Designing a minibinder against a Bacteroides cellulosilyticus nucleotidyltransferase

The starting design is a 66-residue minibinder that rests two helices and the edge of a strand against its target, a nucleotidyltransferase from Bacteroides cellulosilyticus. All structures and changes in binding described here come from computation, not from measurement.

Target sequence: MNYNISSDEFDNLLIKELLEKLSRYFEKEKLPFYVIGATARDIIMQKLLQQRSVRHTQDLDIAIAIADWQKFEEISNGIAQMDGFEKSLSQKQRFYYKKVYEIDIIPFGEVAKEDKCIYWPPEEEFKMSVQGFDEALKDFMIVRVDGEFDIRVH

Starting binder: SRFEEAAAFLIRVLRYFGYIAADGEPESVEEDPEGNAVVRTRDGRVFKYDPDDEELYRFLERLMAR

This is the structural model for those sequences.
């Protein structure tokens, strides 16, 4: 399913450049990423909404399918080297773009345990449910931003 | 009817995404002149669903069926 949006539909000009940089990075790594959560919901529901969208949060959740935690570290380090990106000092899934935009990267797939949760190394005390991700993220909307690049939205 | 089915579907989508509580009701449900379902939520947002948009229907059905 192809769907076009204008970056004017976001209330934060940084989101377009953030998504474009992530899209370029993950294309280079040959690793698809999926926009999920509230941002994905808002993009999907924009098709139905009769007012110009207003999004006041500066959060982006994405999901990536990976086999092990070494791959996550490679991706995490690569993102942190891009201009404007920083890793969170306290939350292992979290990055910041230009000190204001929060990005959570949620790995799923083979990295998850049989209970469909991921357990963040090294202590594995922090866990996150990714139940249903493998099946659900086969069904995604392809969204073209400003006619310039595509993102996957679920 | 086409309108009734479209309205029921749109309300189900709004409940799924949390724009309406799971046991809640919309503020209003109307049909526009083209036969689209128009649903207003209590916070003033207005949603319209065109039942001829089969591609969106199939995507949302698969998403919600999980």
């Amino acid at each position: 399913m192809n769907y076009n949006i204008s970056s004017d539909e976001f209330d934060n000009l940084l989101i377009k450049e953030l998504l474009e940089k992530l899209s370029r990075y993950f294309e280079k790594e040959k690793l698809p990423f999926y926009v999920i959560g509230a941002t994905a919901r808002d993009i999907i529901m924009q098709k139905l909404l009769q007012q110009r969208s207003v999004r006041h949060t500066q959060d982006l959740d994405i999901a990536i399918a990976i086999a092990d935690w070494q791959k996550f570290e490679e991706i995490s380090n690569g993102i942190a080297q891009m201009d404007g990106f920083e890793k969170s000092l306290s939350q292992k899934q979290r990055f910041y773009y230009k000190k204001v935009y929060e990005i959570d990267i949620i790995p799923f797939g083979e990295v998850a345990k049989e209970d469909k949760c991921i357990y963040w190394p090294p202590e594995e005390e922090f866990k996150m449910s990714v139940q249903g991700f493998d099946e659900a993220l086969k069904d995604f909307m392809i969204v073209r931003v400003d006619g310039e690049f595509d993102i996957r939205v679920h | 009817s086409r309108f009734e089915e479209a309205a029921a579907f749109l309300i189900r989508v709004l409940r799924y995404f949390g724009y309406i509580a799971a046991d809640g009701e919309p503020e209003s449900v109307e049909e526009d002149p083209e036969g689209n379902a128009v649903v207003r939520t209590r916070d003033g947002r207005v949603f319209k669903y065109d039942p001829d948009d089969e591609e969106l229907y199939r995507f949302l059905e698969r998403l919600m069926a999980r």

The binder's Val13 and Phe17, in its first helix, and Tyr19, in the following loop, gather around target Met45. Its third strand makes backbone hydrogen bonds to target Leu48, Gln50 and Gln51, while its second helix reaches target Met1, Ile44, Asp139, Met141 and His154. Each mutant is built on the current lead, the best design so far.

Does the Leu63 to Arg mutant show enhanced affinity over the starting design? Yes, the predicted affinity is enhanced. This second-helix position lies against target His154 with either side chain. Arginine may suit it by offering a flexible stem for packing and a tip that tolerates water. Elsewhere, the backbones of binder Phe17 and Val46 gain hydrogen bonds to target Arg41 and Gln51, respectively, although binder Arg45 comes close to the like-charged Arg41. The mutant becomes the current lead.

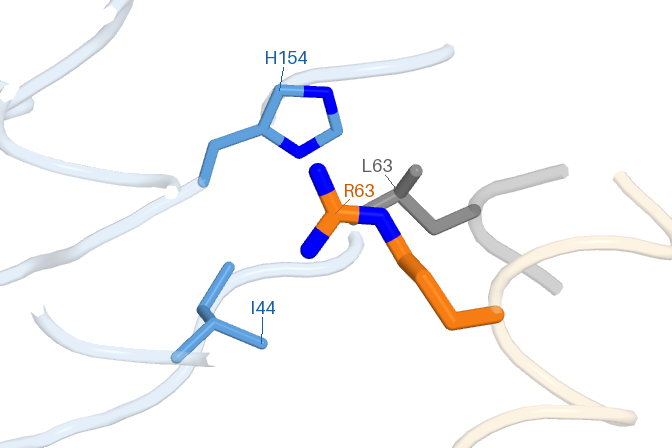
Leu63 to Arg near target Ile44 and His154, with the old side chain gray, the new one orange and target residues blue. The close-ups each come from a single predicted structure, whose polar contacts are dashed; only those that persist from model to model count as bonds in the text.

Following Leu14 to Ile and Gly18 to Ala, how does the binder compare with the current lead? It is predicted to bind worse. Position 14, in the first helix, only grazes target Met45 either way, and loop position 18 loses its faint contact with target Arg41. Binder Phe17 and Tyr19 also lose interactions with target Arg41 and Asp42. The loop may need glycine's backbone freedom, but either substitution could be responsible.

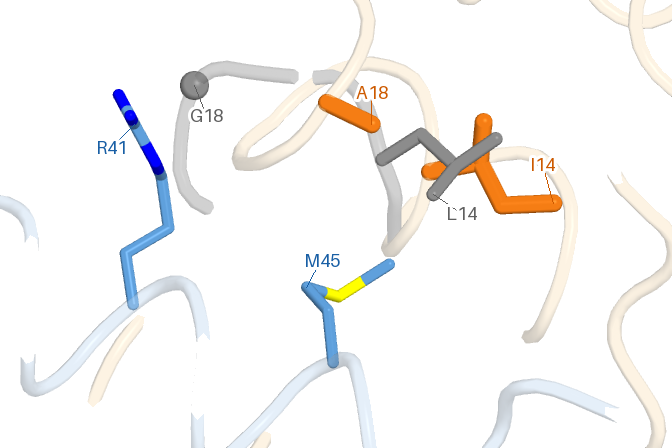
Leu14 to Ile and Gly18 to Ala, with target Arg41 and Met45.

Should we worry that Arg40 to Ser and Phe47 to Ile might wreck binding? No, predicted binding is about the same. Ser40, in the second strand, gives up a marginal contact with target Gln51. Ile47, in the third, still touches target Leu48 and Leu49 but no longer reaches Met45. Binder Tyr57 gains contact with target Leu48, perhaps compensating. Neither substitution is kept.

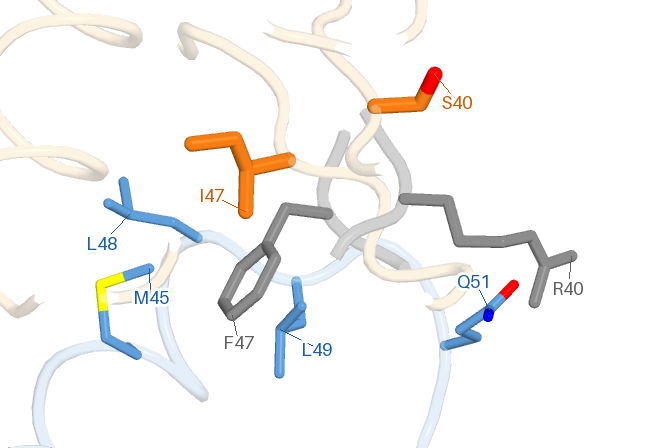
Phe47 to Ile and Arg40 to Ser, with target Met45, Leu48, Leu49 and Gln51.

Does the Phe59 to Tyr mutant have higher affinity than the current lead? Yes, according to the prediction. Both rings pack from the second helix against target Met1, Ile44 and Met141. Tyrosine preserves the aromatic surface and adds a hydroxyl, but no new hydrogen bond appears, so the contacts leave the gain unexplained. Tyr59 joins Arg63 in the current lead.

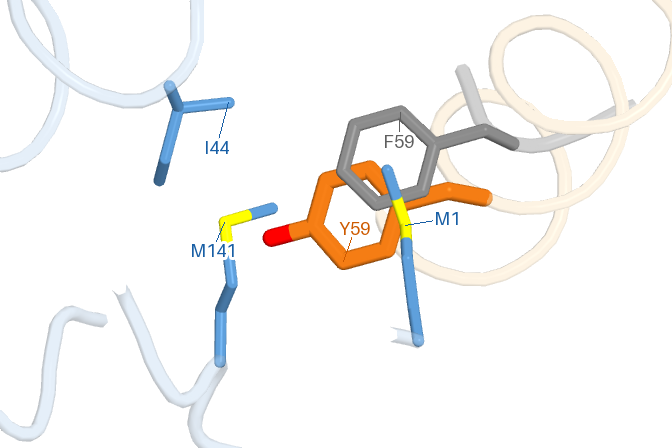
Phe59 to Tyr, with target Met1, Ile44 and Met141.

After Tyr19 to Leu and Arg63 to Pro, how does binding compare? It is predicted to be far worse, and the complex cannot be modelled reliably. Tyr19 had packed against target Arg41 and Met45 and hydrogen-bonded to Arg41 and Asp42; leucine has neither its ring nor its hydroxyl. Proline, meanwhile, may disrupt the helix facing target His154. Either could account for the loss.

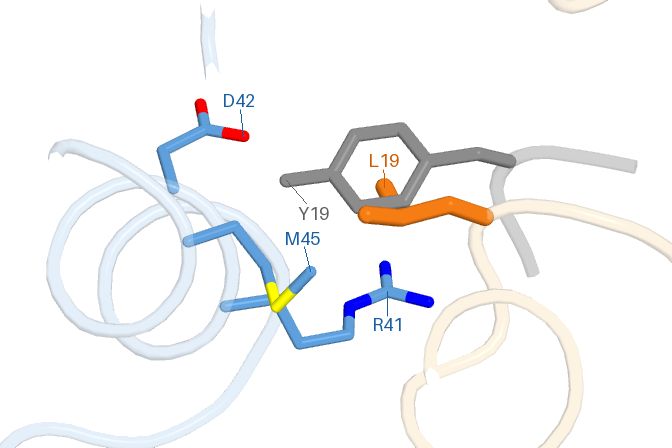
Tyr19 to Leu, with target Arg41, Asp42 and Met45.

Is there cause for concern with Phe17 to Tyr and Lys48 to Ala? Yes, binding is predicted to worsen greatly. Tyr17 still touches target Arg41 and Met45, but loses both the packing on Ile44 and the backbone hydrogen bond to Arg41. Ala48, in the third strand, preserves lysine's backbone bond to target Leu48 and its contact with Gln50. Suspicion therefore falls on position 17, where a hydroxyl may fit poorly, though the pair does not prove it.

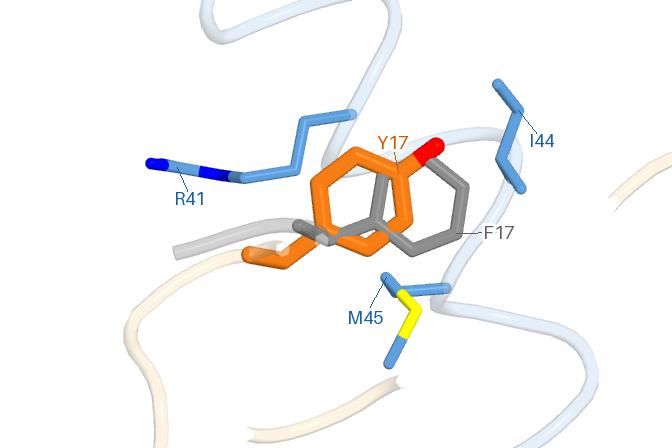
Phe17 to Tyr, with target Arg41, Ile44 and Met45.

Does the mutant carrying Val38 to Leu and Arg62 to Glu improve on the current lead? Yes, its predicted affinity is enhanced. Leu38, in the second strand, just reaches target Gln50, while Glu62, in the second helix, gives up arginine's salt bridge to target Asp139. Elsewhere, binder Tyr57 meets target Leu48, Leu60 meets Met45, and Tyr19 bonds to the Asp42 backbone, though Tyr59 leaves Ile44. A shift in seating may outweigh the lost bridge. Neither substitution can be credited alone, and both are carried forward.

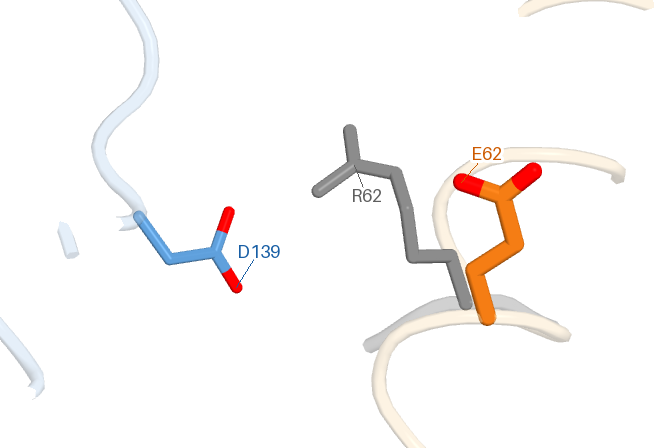
Arg62 to Glu, with target Asp139.

With Val46 to Ala, how does the binder fare against the new lead? It is expected to bind worse. This third-strand residue keeps its backbone bonds to target Gln50 and Gln51 but stops packing against Gln50, and neighboring Gly44 loses its bond to Gln51. Valine's branched side chain favors strands and covers more surface, which probably steadies this edge.

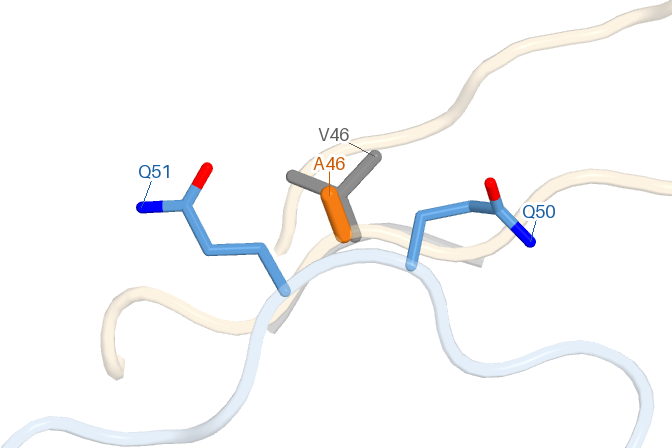
Val46 to Ala, with target Gln50 and Gln51.

Should Tyr19 to Glu worry us? Yes, predicted binding is far worse, with no dependable placement of the binder. Glutamate might look like a partner for target Arg41, but it removes the ring lying against Arg41 and Met45 and could bring a negative charge near Asp42. As in the leucine mutant, losing tyrosine's combination of packing and hydrogen bonding is a plausible cause.

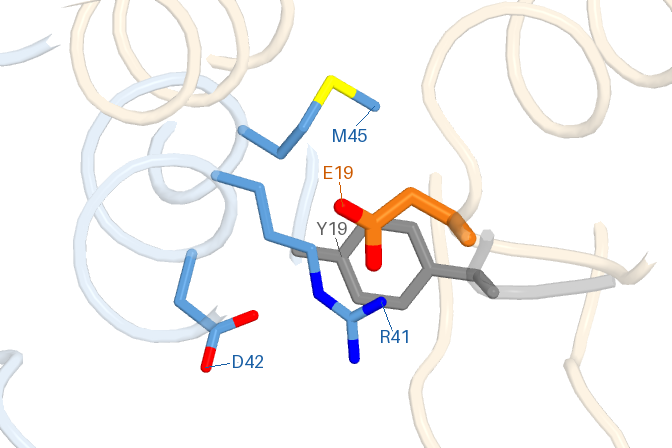
Tyr19 to Glu, laid onto the earlier design's pose, with target Arg41, Asp42 and Met45.

Does combining Asp52 to Glu with Glu61 to Ser enhance affinity? No, the computed affinity is diminished. Neither loop position 52 nor second-helix position 61 touches the target consistently, before or after. Yet binder Leu56, Tyr57 and Leu60 lose contact with target Met1, Leu48 and Met45, respectively. The effect seems indirect, perhaps through the positioning of that helix.

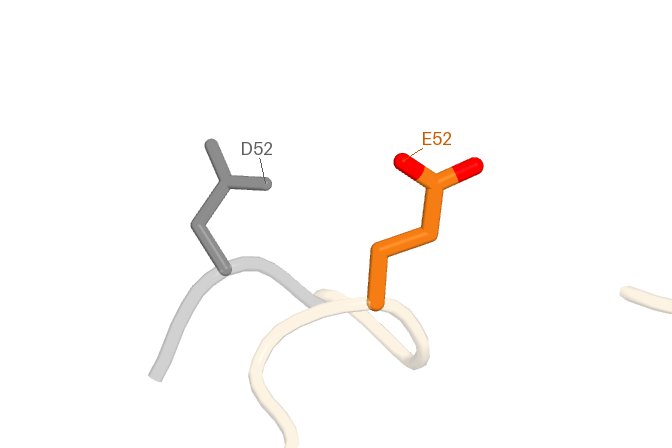
Asp52 to Glu, with the old binder laid onto the new pose and no target residue near enough to draw.

Following Tyr57 to Phe, how does the binder compare with the current lead? It binds worse in the prediction. Tyrosine packs against target Leu48, whereas phenylalanine makes no lasting contact. Along the same helix, Leu60 leaves target Met45 and Arg63 leaves His154. The hydroxyl may help position the ring, although it makes no evident hydrogen bond to the target.

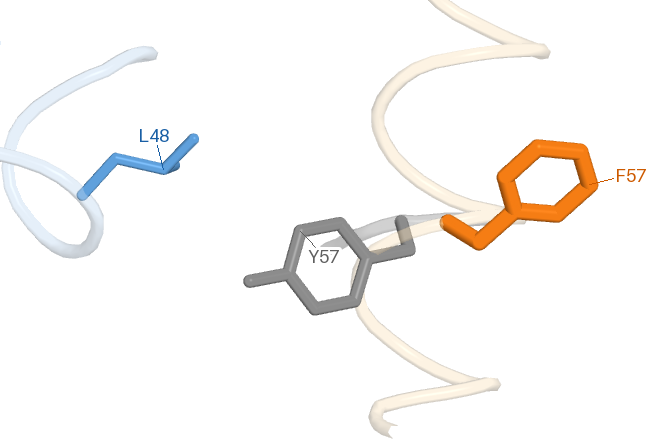
Tyr57 to Phe, with target Leu48.

Might Leu38 to Val and Arg63 to Phe put binding at risk? Yes, a large drop is predicted. Val38 loses the light touch on target Gln50. Phe63 keeps target His154 and adds Ile44, but binder Tyr19 loses its bonds to the target backbone, and Asp43 its bond to target Ser53. The rigid ring may gain local packing at the expense of the overall fit, though the reversal at 38 could also contribute.

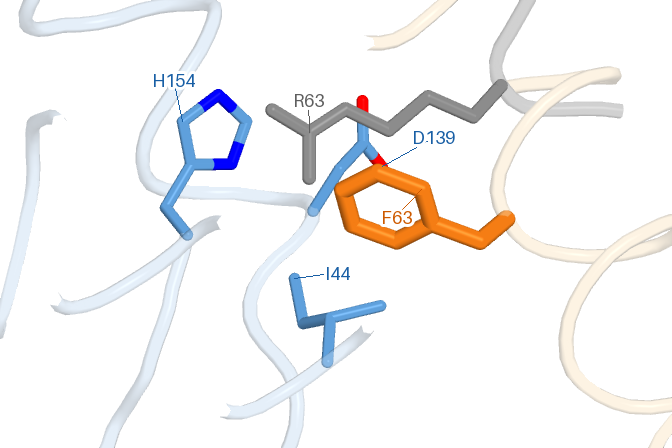
Arg63 to Phe, with target Ile44, Asp139 and His154.

Does the mutant with Lys48 to Ala and Leu56 to Met show enhanced affinity? No, the predicted affinity is comparable. Ala48 again keeps the backbone bond to target Leu48, which needs no particular side chain. Met56, in the second helix, retains target Met1 and Leu48 and adds Lys47, while binder Tyr57 and Leu60 lose their contacts. Neither substitution is kept, but the tolerance of Ala48 here strengthens the earlier suspicion of Tyr17.

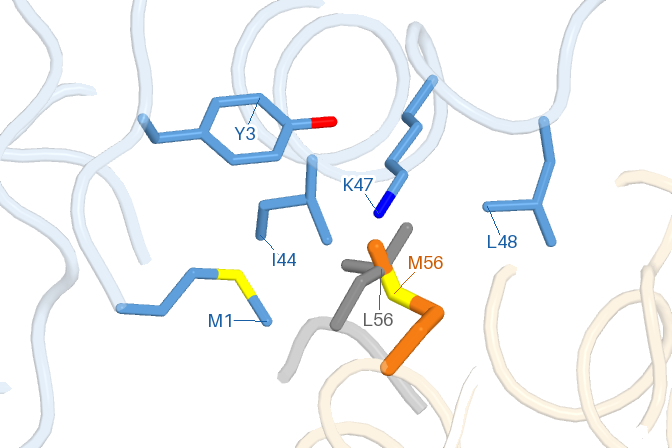
Leu56 to Met, with target Met1, Lys47 and Leu48 among the residues drawn.

How does binding compare after Glu55 to Ile? It is predicted to be far worse, and no trustworthy arrangement of the complex emerges. Glu55 lies against target Met1, so a hydrophobic replacement might seem natural. Isoleucine, however, removes a charge and branches close to the backbone, which could unsettle this part of the second helix. The lone contact does not explain so large a loss.

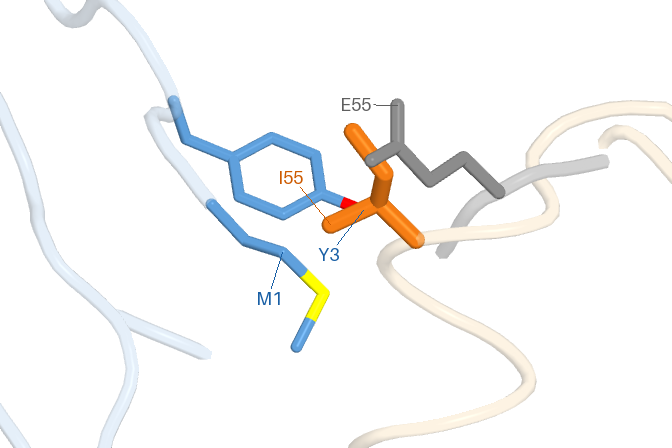
Glu55 to Ile, with target Met1 and Tyr3.

Need we worry about Lys48 to Arg? Yes, binding is predicted to worsen. The charge, the backbone bond to target Leu48 and the packing on Gln50 all remain, but binder Leu56, Tyr57 and Leu60 lose contacts. Since alanine can be accommodated here, arginine's bulkier tip is a likelier problem than any need for lysine itself.

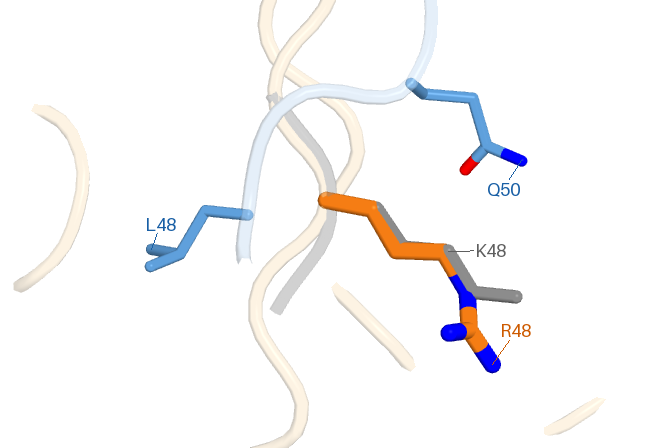
Lys48 to Arg, with target Leu48 and Gln50.

Do Tyr59 to Arg and Arg66 to Gln raise affinity above the current lead's? No, the modelled affinity is diminished. Arg59 keeps target Met141 but loses Met1, and Gln66, at the binder's tail, gives up a salt bridge to target Asp139. A ring probably suits the two methionines better than a charged side chain does, but the two losses cannot be separated.

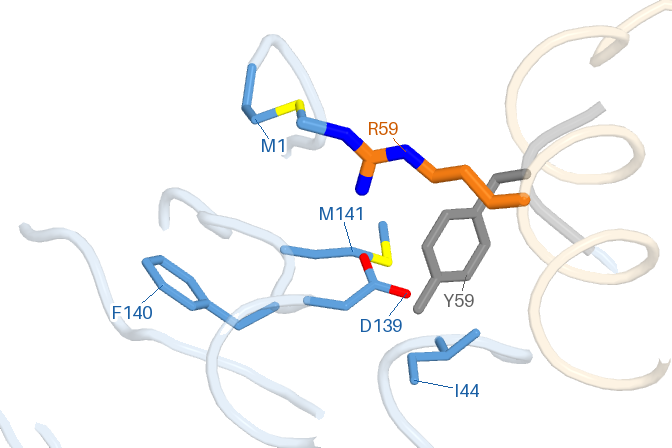
Tyr59 to Arg, with target Met1, Asp139 and Met141 among the residues drawn.

Following Phe17 to Val, where does the binder stand? It is predicted to bind far worse. Like tyrosine before it, valine keeps touching target Arg41 and Met45 but loses Ile44 and the backbone bond to Arg41. Binder Tyr19 also loses its bonds to the target backbone. The site appears to need phenylalanine's reach without an added polar tip.

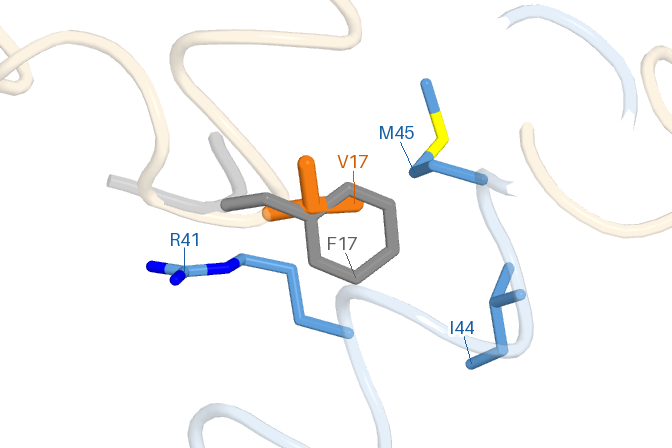
Phe17 to Val, with target Arg41, Ile44 and Met45.

Should we be uneasy about Arg40 to His and Gly44 to Val? Yes, weaker binding is predicted. His40 loses a faint contact with target Gln51. Val44 keeps its backbone bond to Gln51, but adjacent Asp43 loses its bond to target Ser53. Valine may strain the turn into the third strand, though the histidine cannot be ruled out.

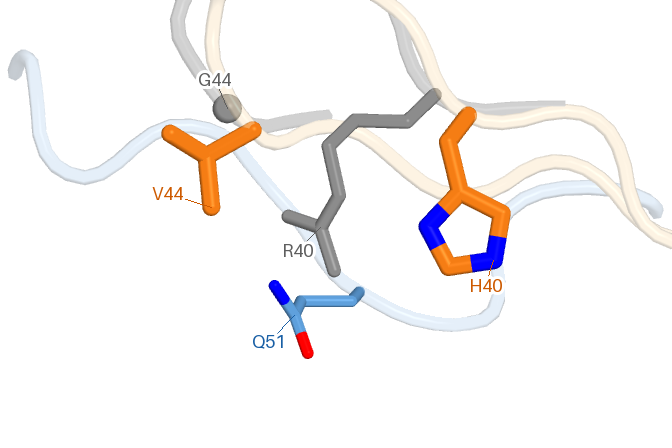
Gly44 to Val and Arg40 to His, with target Gln51.

The best design overall carries Val38 to Leu, Phe59 to Tyr, Arg62 to Glu and Leu63 to Arg. It is predicted to bind far better than the starting design, and its interface is modelled with confidence.

Final binder: SRFEEAAAFLIRVLRYFGYIAADGEPESVEEDPEGNALVRTRDGRVFKYDPDDEELYRYLEERMAR

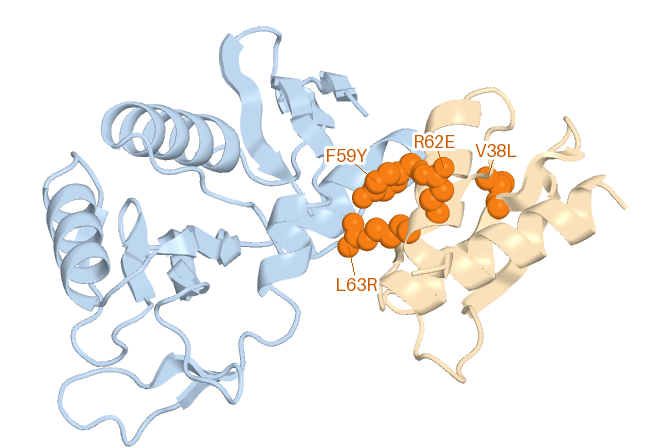
The whole final complex, with the target pale blue, the binder pale orange and side chains that differ from the start as orange spheres.

For this target, the predictions favor aromatic residues against the helix bearing Arg41, Asp42, Ile44 and Met45: phenylalanine at binder position 17 for nonpolar packing, and tyrosine at 19 for both packing and hydrogen bonds. They also favor a strand edge bonded to target Leu48, Gln50 and Gln51, with valine at binder position 46, a hydrophobic residue at 47, and lysine or possibly alanine at 48. Along the binder's second helix, they favor Glu55 beside target Met1, leucine or methionine at 56, Tyr57 on target Leu48, Tyr59 on Met1 and Met141, and Arg63 on His154. Leu38 and Glu62 are supported as a pair, with Arg66 bridging to target Asp139.

The predictions argue against replacing binder Phe17 or Tyr19, shrinking Val46, removing Tyr57's hydroxyl, or placing isoleucine at 55 or arginine at 48. Less certainly, because these substitutions came in pairs, they discourage replacing Gly18 or Gly44 and putting proline or phenylalanine at 63. Above all, they favor keeping the whole interface seated over gaining any single contact.